User: The target is an antibiotic biosynthesis monooxygenase from Pseudomonadota, and the binder is a nanobody.
Target sequence: MVKVIAVLTAQEGHEEKLFEALKSVIEPTRAEPGCFHYDLYRDPKTPTRFVFDEAWESAEHLAAHARSAHLTAMREATKDILASREVFVLDRAS
Starting nanobody, numbered sequentially along the chain: QVQLVESGGGLVRPGGSLRLSCAASGSIASMLSMGWYRQAPGKQRELVARIFIGGIIDYADSVKGRFTISRDNAKNAVYLQMNSLKPEDTAVYYCNALDLLAPNGDYWGQGTQVTVSS

The predicted pose of the binder on its target:
Amino acid sequence: MVKVIAVLTAQEGHEEKLFEALKSVIEPTRAEPGCFHYDLYRDPKTPTRFVFDEAWESAEHLAAHARSAHLTAMREATKDILASREVFVLDRAS
Amino acid sequence: QVQLVESGGGLVRPGGSLRLSCAASGSIASMLSMGWYRQAPGKQRELVARIFIGGIIDYADSVKGRFTISRDNAKNAVYLQMNSLKPEDTAVYYCNALDLLAPNGDYWGQGTQVTVSS
Repeated sequence: MVKVIAVLTAQEGHEEKLFEALKSVIEPTRAEPGCFHYDLYRDPKTPTRFVFDEAWESAEHLAAHARSAHLTAMREATKDILASREVFVLDRAS
Repeated sequence: QVQLVESGGGLVRPGGSLRLSCAASGSIASMLSMGWYRQAPGKQRELVARIFIGGIIDYADSVKGRFTISRDNAKNAVYLQMNSLKPEDTAVYYCNALDLLAPNGDYWGQGTQVTVSS
């Protein structure tokens, strides 16, 4: 199992546009081979911050996801409205 | 943007060795994977080896036991040690970086030619 936390920060004023783009990949991603879960969170204290909580069967499945048509389209649609992004690939510690 | 530049290709006899290097213009520490692909004339580009950010390494069956991939995040570099080279290994070898959130997803180098011939 490969655990992923992805943190995406919208540029100020673009929070809702980013949110719509991120929502668009949820159902296609959940349908991918090896997707255990794929959940989007918003930070109520910092409205520009969004978090994906993901789990994948293998690193190969995660690599296929990174190259998927829906993720490619989302990245293109959001390239000019992101302030920052950070991706963590994690081992379970407990 | 990250630019990738391959080096170390050349002409070698069967059974010989080469070491390919890929220099990145920026940090590779956050890349989901770094890898080597190859393309022979008239064939599709195929995976040779890749190393994921978590340390998992994936090799094509045809190169297992002969090729070794490694990465050095401090130098922003990825290497492919190729031993026991065969004529079938003749191809252009491309460095690849996969970024989960970059607009294009992938960065590719220009390629370096490897020719295995007697």
Structures and outcomes here are all computed, not measured: each change is judged by how favorably a structure prediction model rates the interface. With the starting nanobody as the template, what does the double mutant L32M and A102R do? One position is in CDR1, the other in CDR3.

Expert: This mutant is predicted to weaken binding, so the template stays as it is. In the template, the binder's L32 rests against L62 of the target, and the backbone of the binder's A102 hydrogen-bonds to the target's R75. The model finds no reliable placement for the mutant, so its new contacts cannot be read. R102 may bring an unwelcome positive charge near R75, but the two replacements are not separated here.

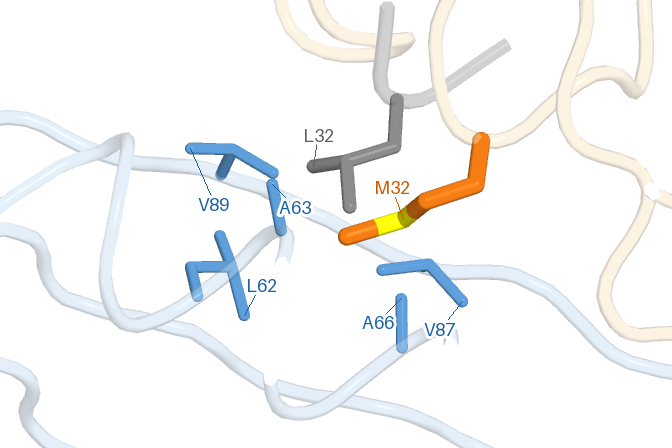
The L32M replacement near target residues L62, A63, A66, V87 and V89, with the old side chain in gray, the new one in orange and the target in blue. Only one of the repeated predictions is pictured each time, with dashes for its possible hydrogen bonds; the text follows the consensus of the predictions, so the two can differ.

User: Take position 32 alone, then. What happens with L32F on the same template?

Expert: L32F is computed to be unfavorable, and the template is kept. Leucine touches the target's L62, while the phenylalanine mutant has no dependable modelled pose. Phenylalanine is also hydrophobic, so greasiness alone does not seem to be enough; its larger, flat ring may simply suit this spot less well.

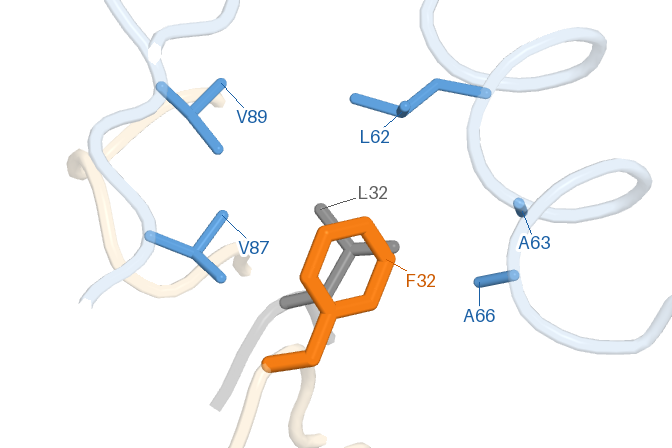
The L32F replacement, drawn with target residues L62, A63, A66, V87 and V89.

User: The same swap can be made in CDR3, at L98. How does L98F fare?

Expert: It underperforms the template in silico, and L98 stays. This leucine is in contact with the target's A63, A66 and R67, two small residues and a long, charged one. With phenylalanine the model no longer commits to a binding pose. The likely problem is bulk, since the aromatic ring is larger than the side chain it replaces.

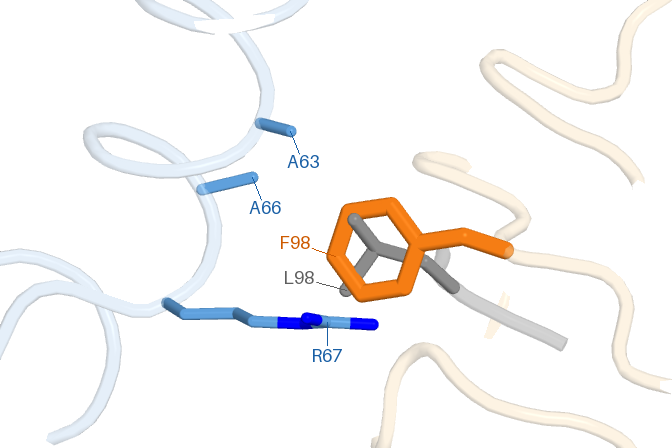
The L98F replacement beside target residues A63, A66 and R67.

User: Back in CDR1, S33 has no steady contact with the target. What does S33D do?

Expert: S33D is predicted to boost binding and becomes the new template. The binder's D33 forms a salt bridge with the target's R67, where serine made no lasting contact. The gain comes despite losses: Y37 gives up its hydrogen bond to R67, I53 leaves V89, and L100 exchanges A66 for L62. A negative charge facing a positive one is the probable reason.

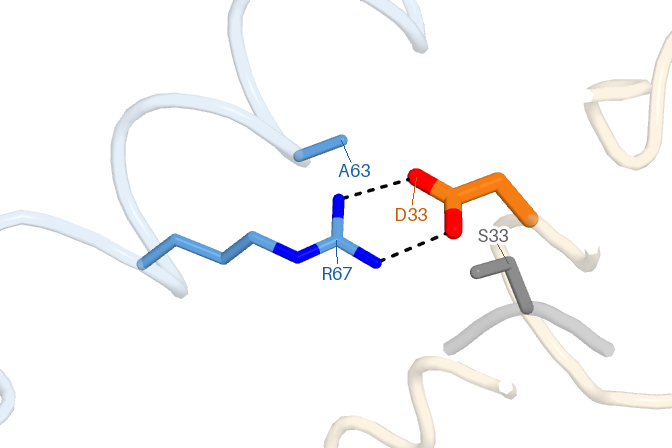
The S33D replacement, with target residues A63 and R67.

User: With D33 in the template, how does L32I compare?

Expert: L32I is predicted to be tolerated, scoring about level with the template, and it is not carried forward. In the current template, L32 touches the target's A59, L62 and A63; I32 keeps L62 and A63 but drops A59. Elsewhere, the binder's L100 regains A66 and a backbone hydrogen bond to R75 while losing L62. Isoleucine matches leucine in size and greasiness, which probably explains the small effect.

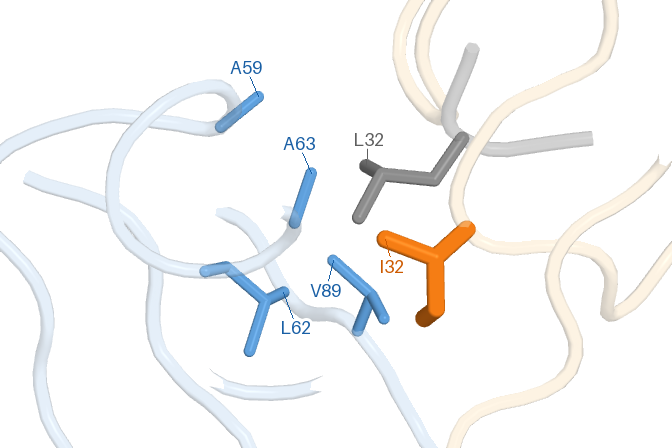
The L32I replacement near target residues A59, L62, A63 and V89.

User: What about pairing L32M with F52P, a replacement in CDR2?

Expert: The pair is predicted to be strongly damaging, and the template is unchanged. The binder's F52 lies against E60 and A63 of the target, next to the area covered by L32. Neither new side chain can be placed with confidence. Proline lacks the aromatic surface of phenylalanine, which may contribute, but this mutant cannot divide the blame between the two positions.

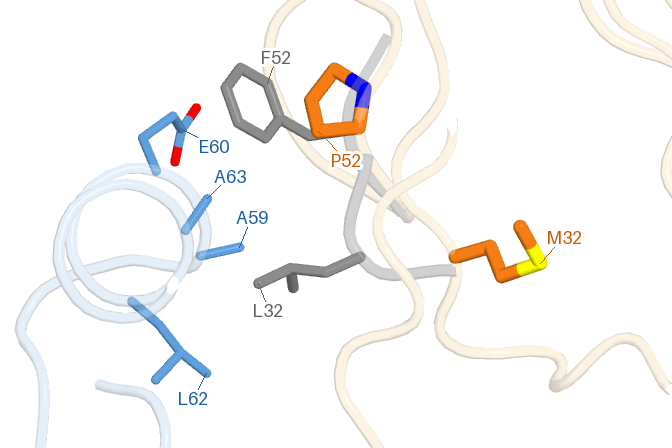
The F52P and L32M replacements laid onto the earlier design's pose, with target residues A59, E60, L62 and A63.

User: And F52 on its own, replaced by histidine?

Expert: F52H is predicted to diminish binding, so F52 remains. Histidine still touches the target's E60 but loses A63. The binder's N96 also loses its hydrogen bond to R67, and L32 loses A63. New contacts from S30, I53 and L100 do not make up the difference. Histidine is aromatic but smaller and more polar, which probably suits it less to the small, greasy A63.

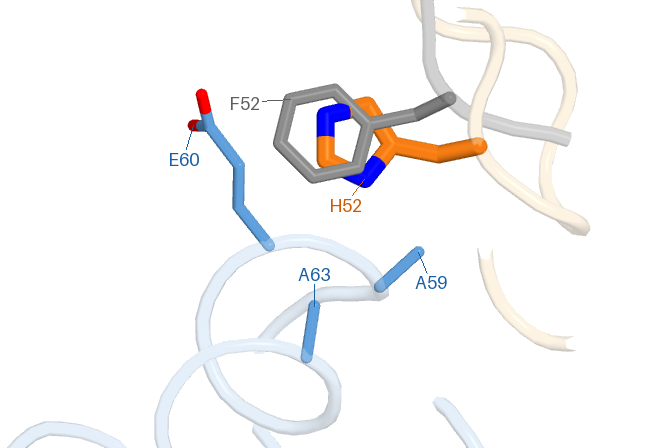
The F52H replacement with target residues A59, E60 and A63.

User: Two positions along in CDR2, G54 has no steady target contact. What does G54D change?

Expert: Almost nothing: G54D is computed to be neutral, and the template keeps glycine. The new aspartate only grazes the target's A59. A small, uncharged alanine offers an acidic side chain no partner, which fits the flat result.

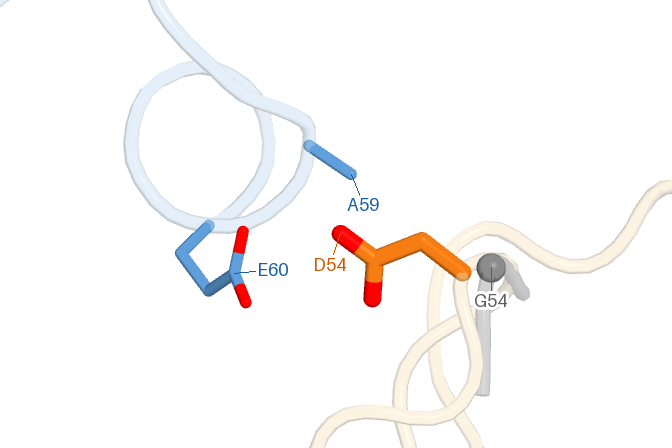
The G54D replacement near target residues A59 and E60.

User: Now a triple mutant: F52K in CDR2, with L98D and P103W in CDR3. What is the prediction?

Expert: It is computed to be highly unfavorable, and the template stands. F52 and L98 both supply greasy contact, F52 to the target's E60 and A63, L98 to A63, A66 and R67. P103 sits only lightly near R75 and R85. The mutant has no trustworthy pose. Putting charges at two greasy contact points is a plausible cause, though the three replacements are not tested apart.

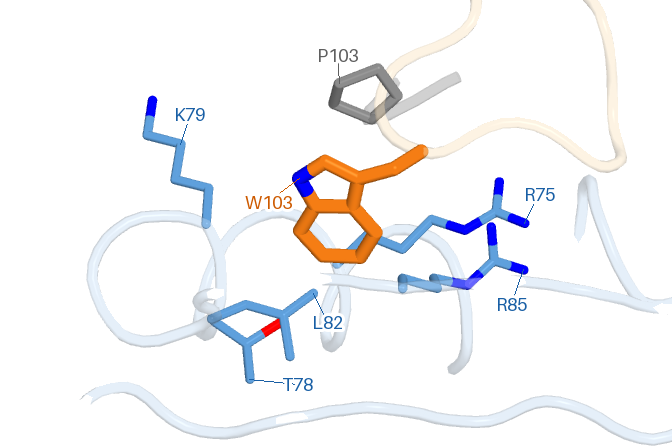
The P103W replacement with target residues R75, T78, K79, L82 and R85.

User: Consider a gentler replacement at position 98, L98V.

Expert: L98V is predicted to weaken binding, and leucine is retained. Valine holds on to the target's A63 and R67 but no longer reaches A66. L100 moves onto A66 and I53 onto V89, yet L100 gives up L62 and L101 gives up E86. Valine is greasy too, but shorter, so lost reach is a reasonable explanation.

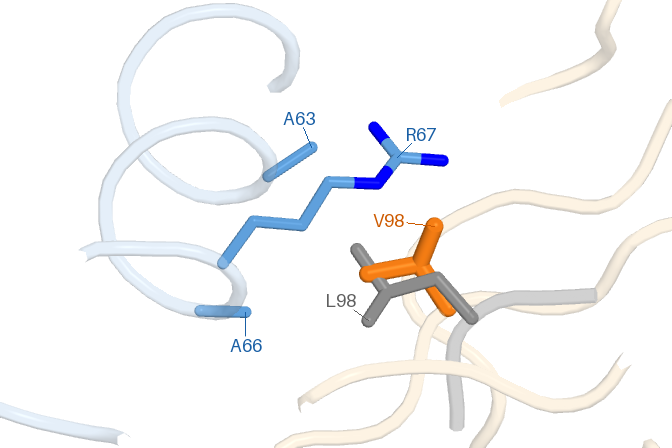
The L98V replacement beside target residues A63, A66 and R67.

User: And L98P?

Expert: L98P underperforms the template in silico by a wide margin, so L98 stays again. The mutant's pose is too uncertain to show which of the leucine's contacts with A63, A66 and R67 survive. Proline is a more compact side chain and also stiffens the backbone, either of which could disturb this part of CDR3.

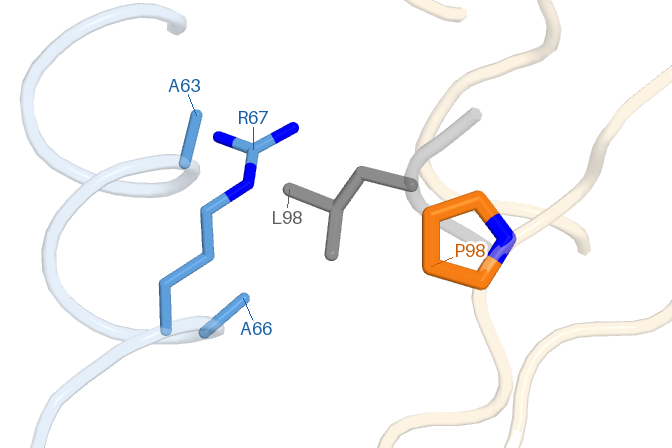
The L98P replacement with target residues A63, A66 and R67.

User: R50 in CDR2 sits close to the target's R67, like charge near like charge. What if R50Y removes it, together with P103H in CDR3?

Expert: That mutant is predicted to be severely damaging, and the template does not change. Removing a like-charge pairing might sound helpful, but the model gives no firm pose for either new side chain, and P103 had only faint contact with R75 and R85. The contacts do not explain the drop, nor do they show which replacement causes it.

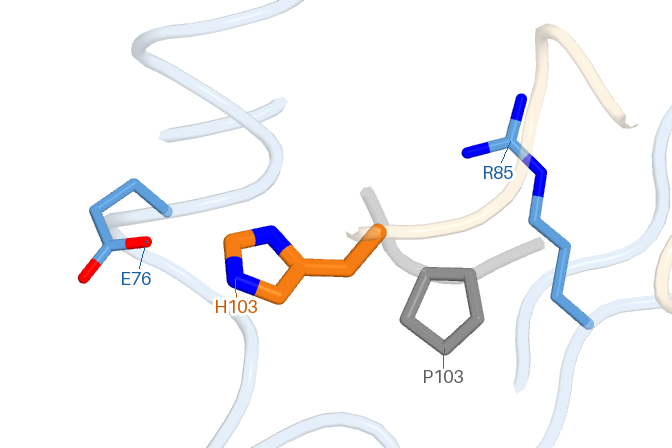
The P103H replacement near target residues E76 and R85.

User: Next, a triple mutant: A29S and L32I in CDR1, with N104D in CDR3.

Expert: It is predicted to strengthen binding and becomes the new template. The binder's S29 now hydrogen-bonds through its side chain to the backbone of the target's R85, touches E86 and pairs backbone to backbone with V87; A29 had no steady contact. I32 keeps only L62, D104 has no lasting contact, and the salt bridge from D33 to R67 is lost as the pose shifts. Serine's polar side chain may help, but the gain belongs to the set, not to any one replacement.

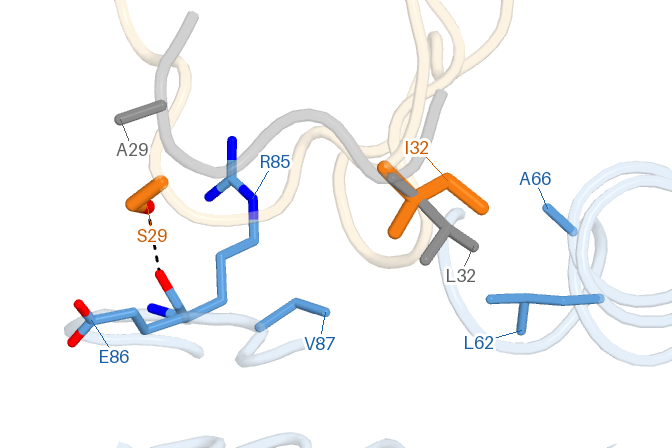
The L32I and A29S replacements, with the old binder laid onto the new pose and target residues L62, A66, R85, E86 and V87.

User: From that template, what does L101N do in CDR3?

Expert: L101N is computed to be highly favorable, and it is carried forward. The leucine lies against the target's L8, R85 and V87. The asparagine keeps V87 and adds a side-chain hydrogen bond to that residue's backbone. The pose shifts again: I32 gains A63 and V89, while S29 loses its contacts with R85, E86 and V87. Asparagine can form a hydrogen bond that leucine's side chain cannot, which probably accounts for part of the gain.

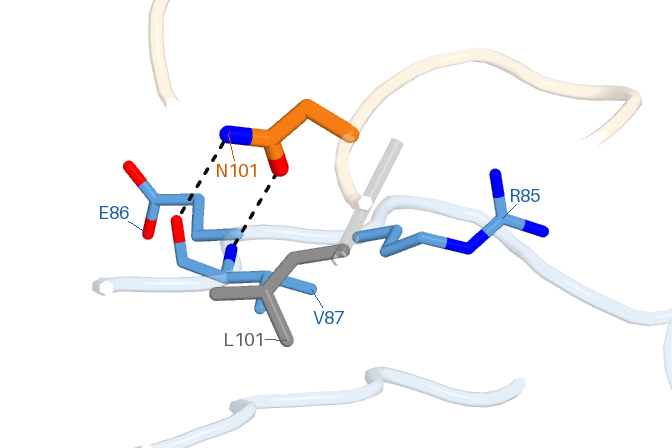
The L101N replacement, with the old binder laid onto the new pose and target residues R85, E86 and V87.

User: With N101 in place, how does the triple mutant D33T, F52I and P103F score?

Expert: It is predicted to be very damaging, and the template is kept. In this template, D33 again forms its salt bridge with the target's R67, and F52 touches A59, E60 and A63. The mutant has no settled pose. Threonine carries no charge to pair with R67, and isoleucine lacks an aromatic ring; either could hurt, but the three changes come together.

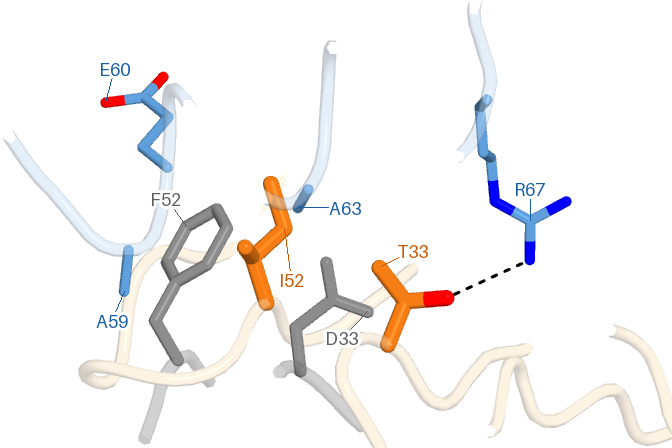
The F52I and D33T replacements with target residues A59, E60, A63 and R67.

User: G54D returns, this time with M34V in CDR1. Is the result any different?

Expert: Yes, this mutant outperforms the template in silico and replaces it. The contacts do not explain why. Position 34 has no steady target contact before or after, and D54 only brushes the target's A59. Some contacts are even lost, including those of I53 with A59 and I56 with E60. G54D alone was neutral on an earlier template, so the benefit may come from M34V, from the pairing or from the changed background.

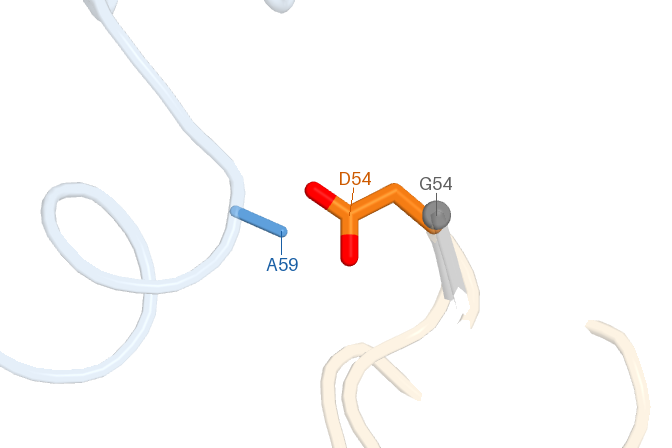
The G54D replacement near target residue A59.

User: What if both greasy positions change, I32T with F52L?

Expert: The pair is computed to be very unfavorable, so I32 and F52 remain. I32 touches the target's L62, A63 and V89; T32 keeps no steady contact at all. L52 holds A59 and E60 but loses A63. Nearby, L98 also loses A63 and L100 loses L62. Threonine is more polar than isoleucine, a likely part of the problem, although the share owed to each replacement is unknown.

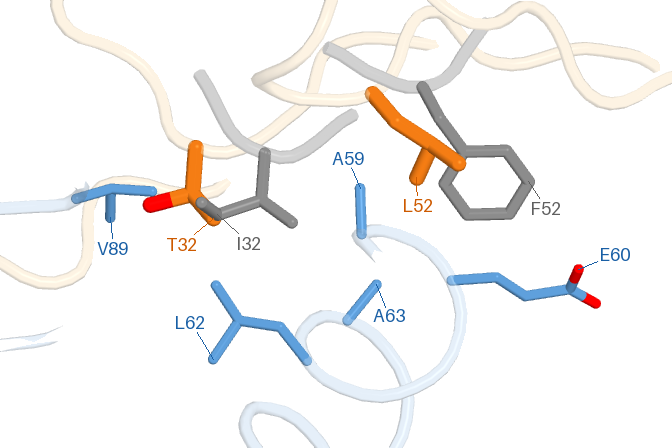
The F52L and I32T replacements with target residues A59, E60, L62, A63 and V89.

User: And D104N, which removes the negative charge at position 104?

Expert: D104N makes no real difference by prediction, and the template keeps D104. Aspartate and asparagine each come only lightly near the target's R75. With so little contact, the charge there probably matters little.

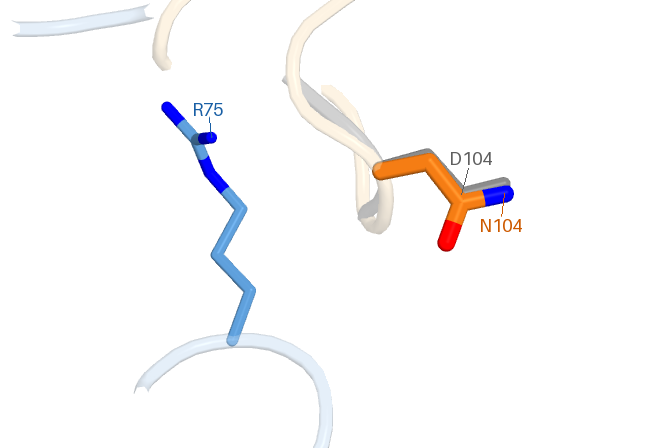
The D104N replacement beside target residue R75.

User: Which design ends up best overall?

Expert: The best is the template carrying A29S, L32I, S33D, M34V, G54D, L101N and N104D, and it is predicted to bind far better than the starting nanobody.
Final sequence: QVQLVESGGGLVRPGGSLRLSCAASGSISSMIDVGWYRQAPGKQRELVARIFIDGIIDYADSVKGRFTISRDNAKNAVYLQMNSLKPEDTAVYYCNALDLNAPDGDYWGQGTQVTVSS

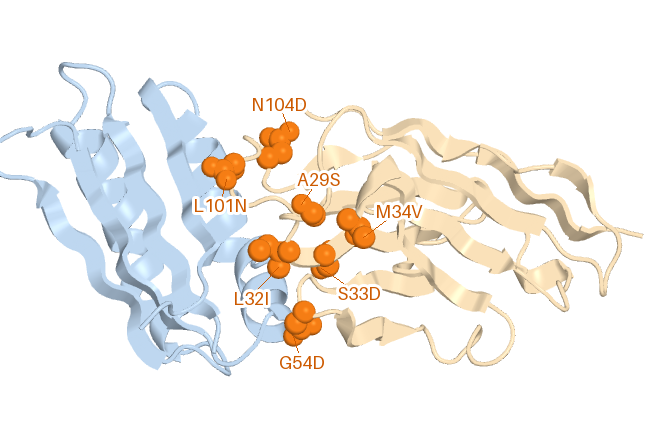
The whole final complex, with the target in pale blue, the binder in pale orange and the side chains that differ from the start as orange spheres.

User: So what does this target want from a binder?

Expert: The predictions favor a greasy core ringed by a few well-placed polar contacts. Against the target's L62, A63, A66 and V89, position 32 suits leucine or isoleucine; phenylalanine is unfavorable, and methionine and threonine appear only in losing combinations. Position 98 favors leucine, since valine, phenylalanine and proline each score worse alone. Position 52 favors phenylalanine: histidine is worse alone, and proline, lysine, isoleucine and leucine all fall in losing combinations.

Around that core, the target's R67 rewards an acidic side chain at position 33, and the backbone of V87 rewards asparagine at position 101. These are the two clearest single gains. N96 adds a hydrogen bond to R67 that is worth preserving.

The predictions advise against disturbing the greasy contacts with charge, proline or a change of size. Caution also seems wise at R50, A102 and P103, though they were changed only alongside other positions. Positions 54 and 104 tolerate the replacements tried alone, while the help from A29S and M34V remains unproven because neither was tested by itself.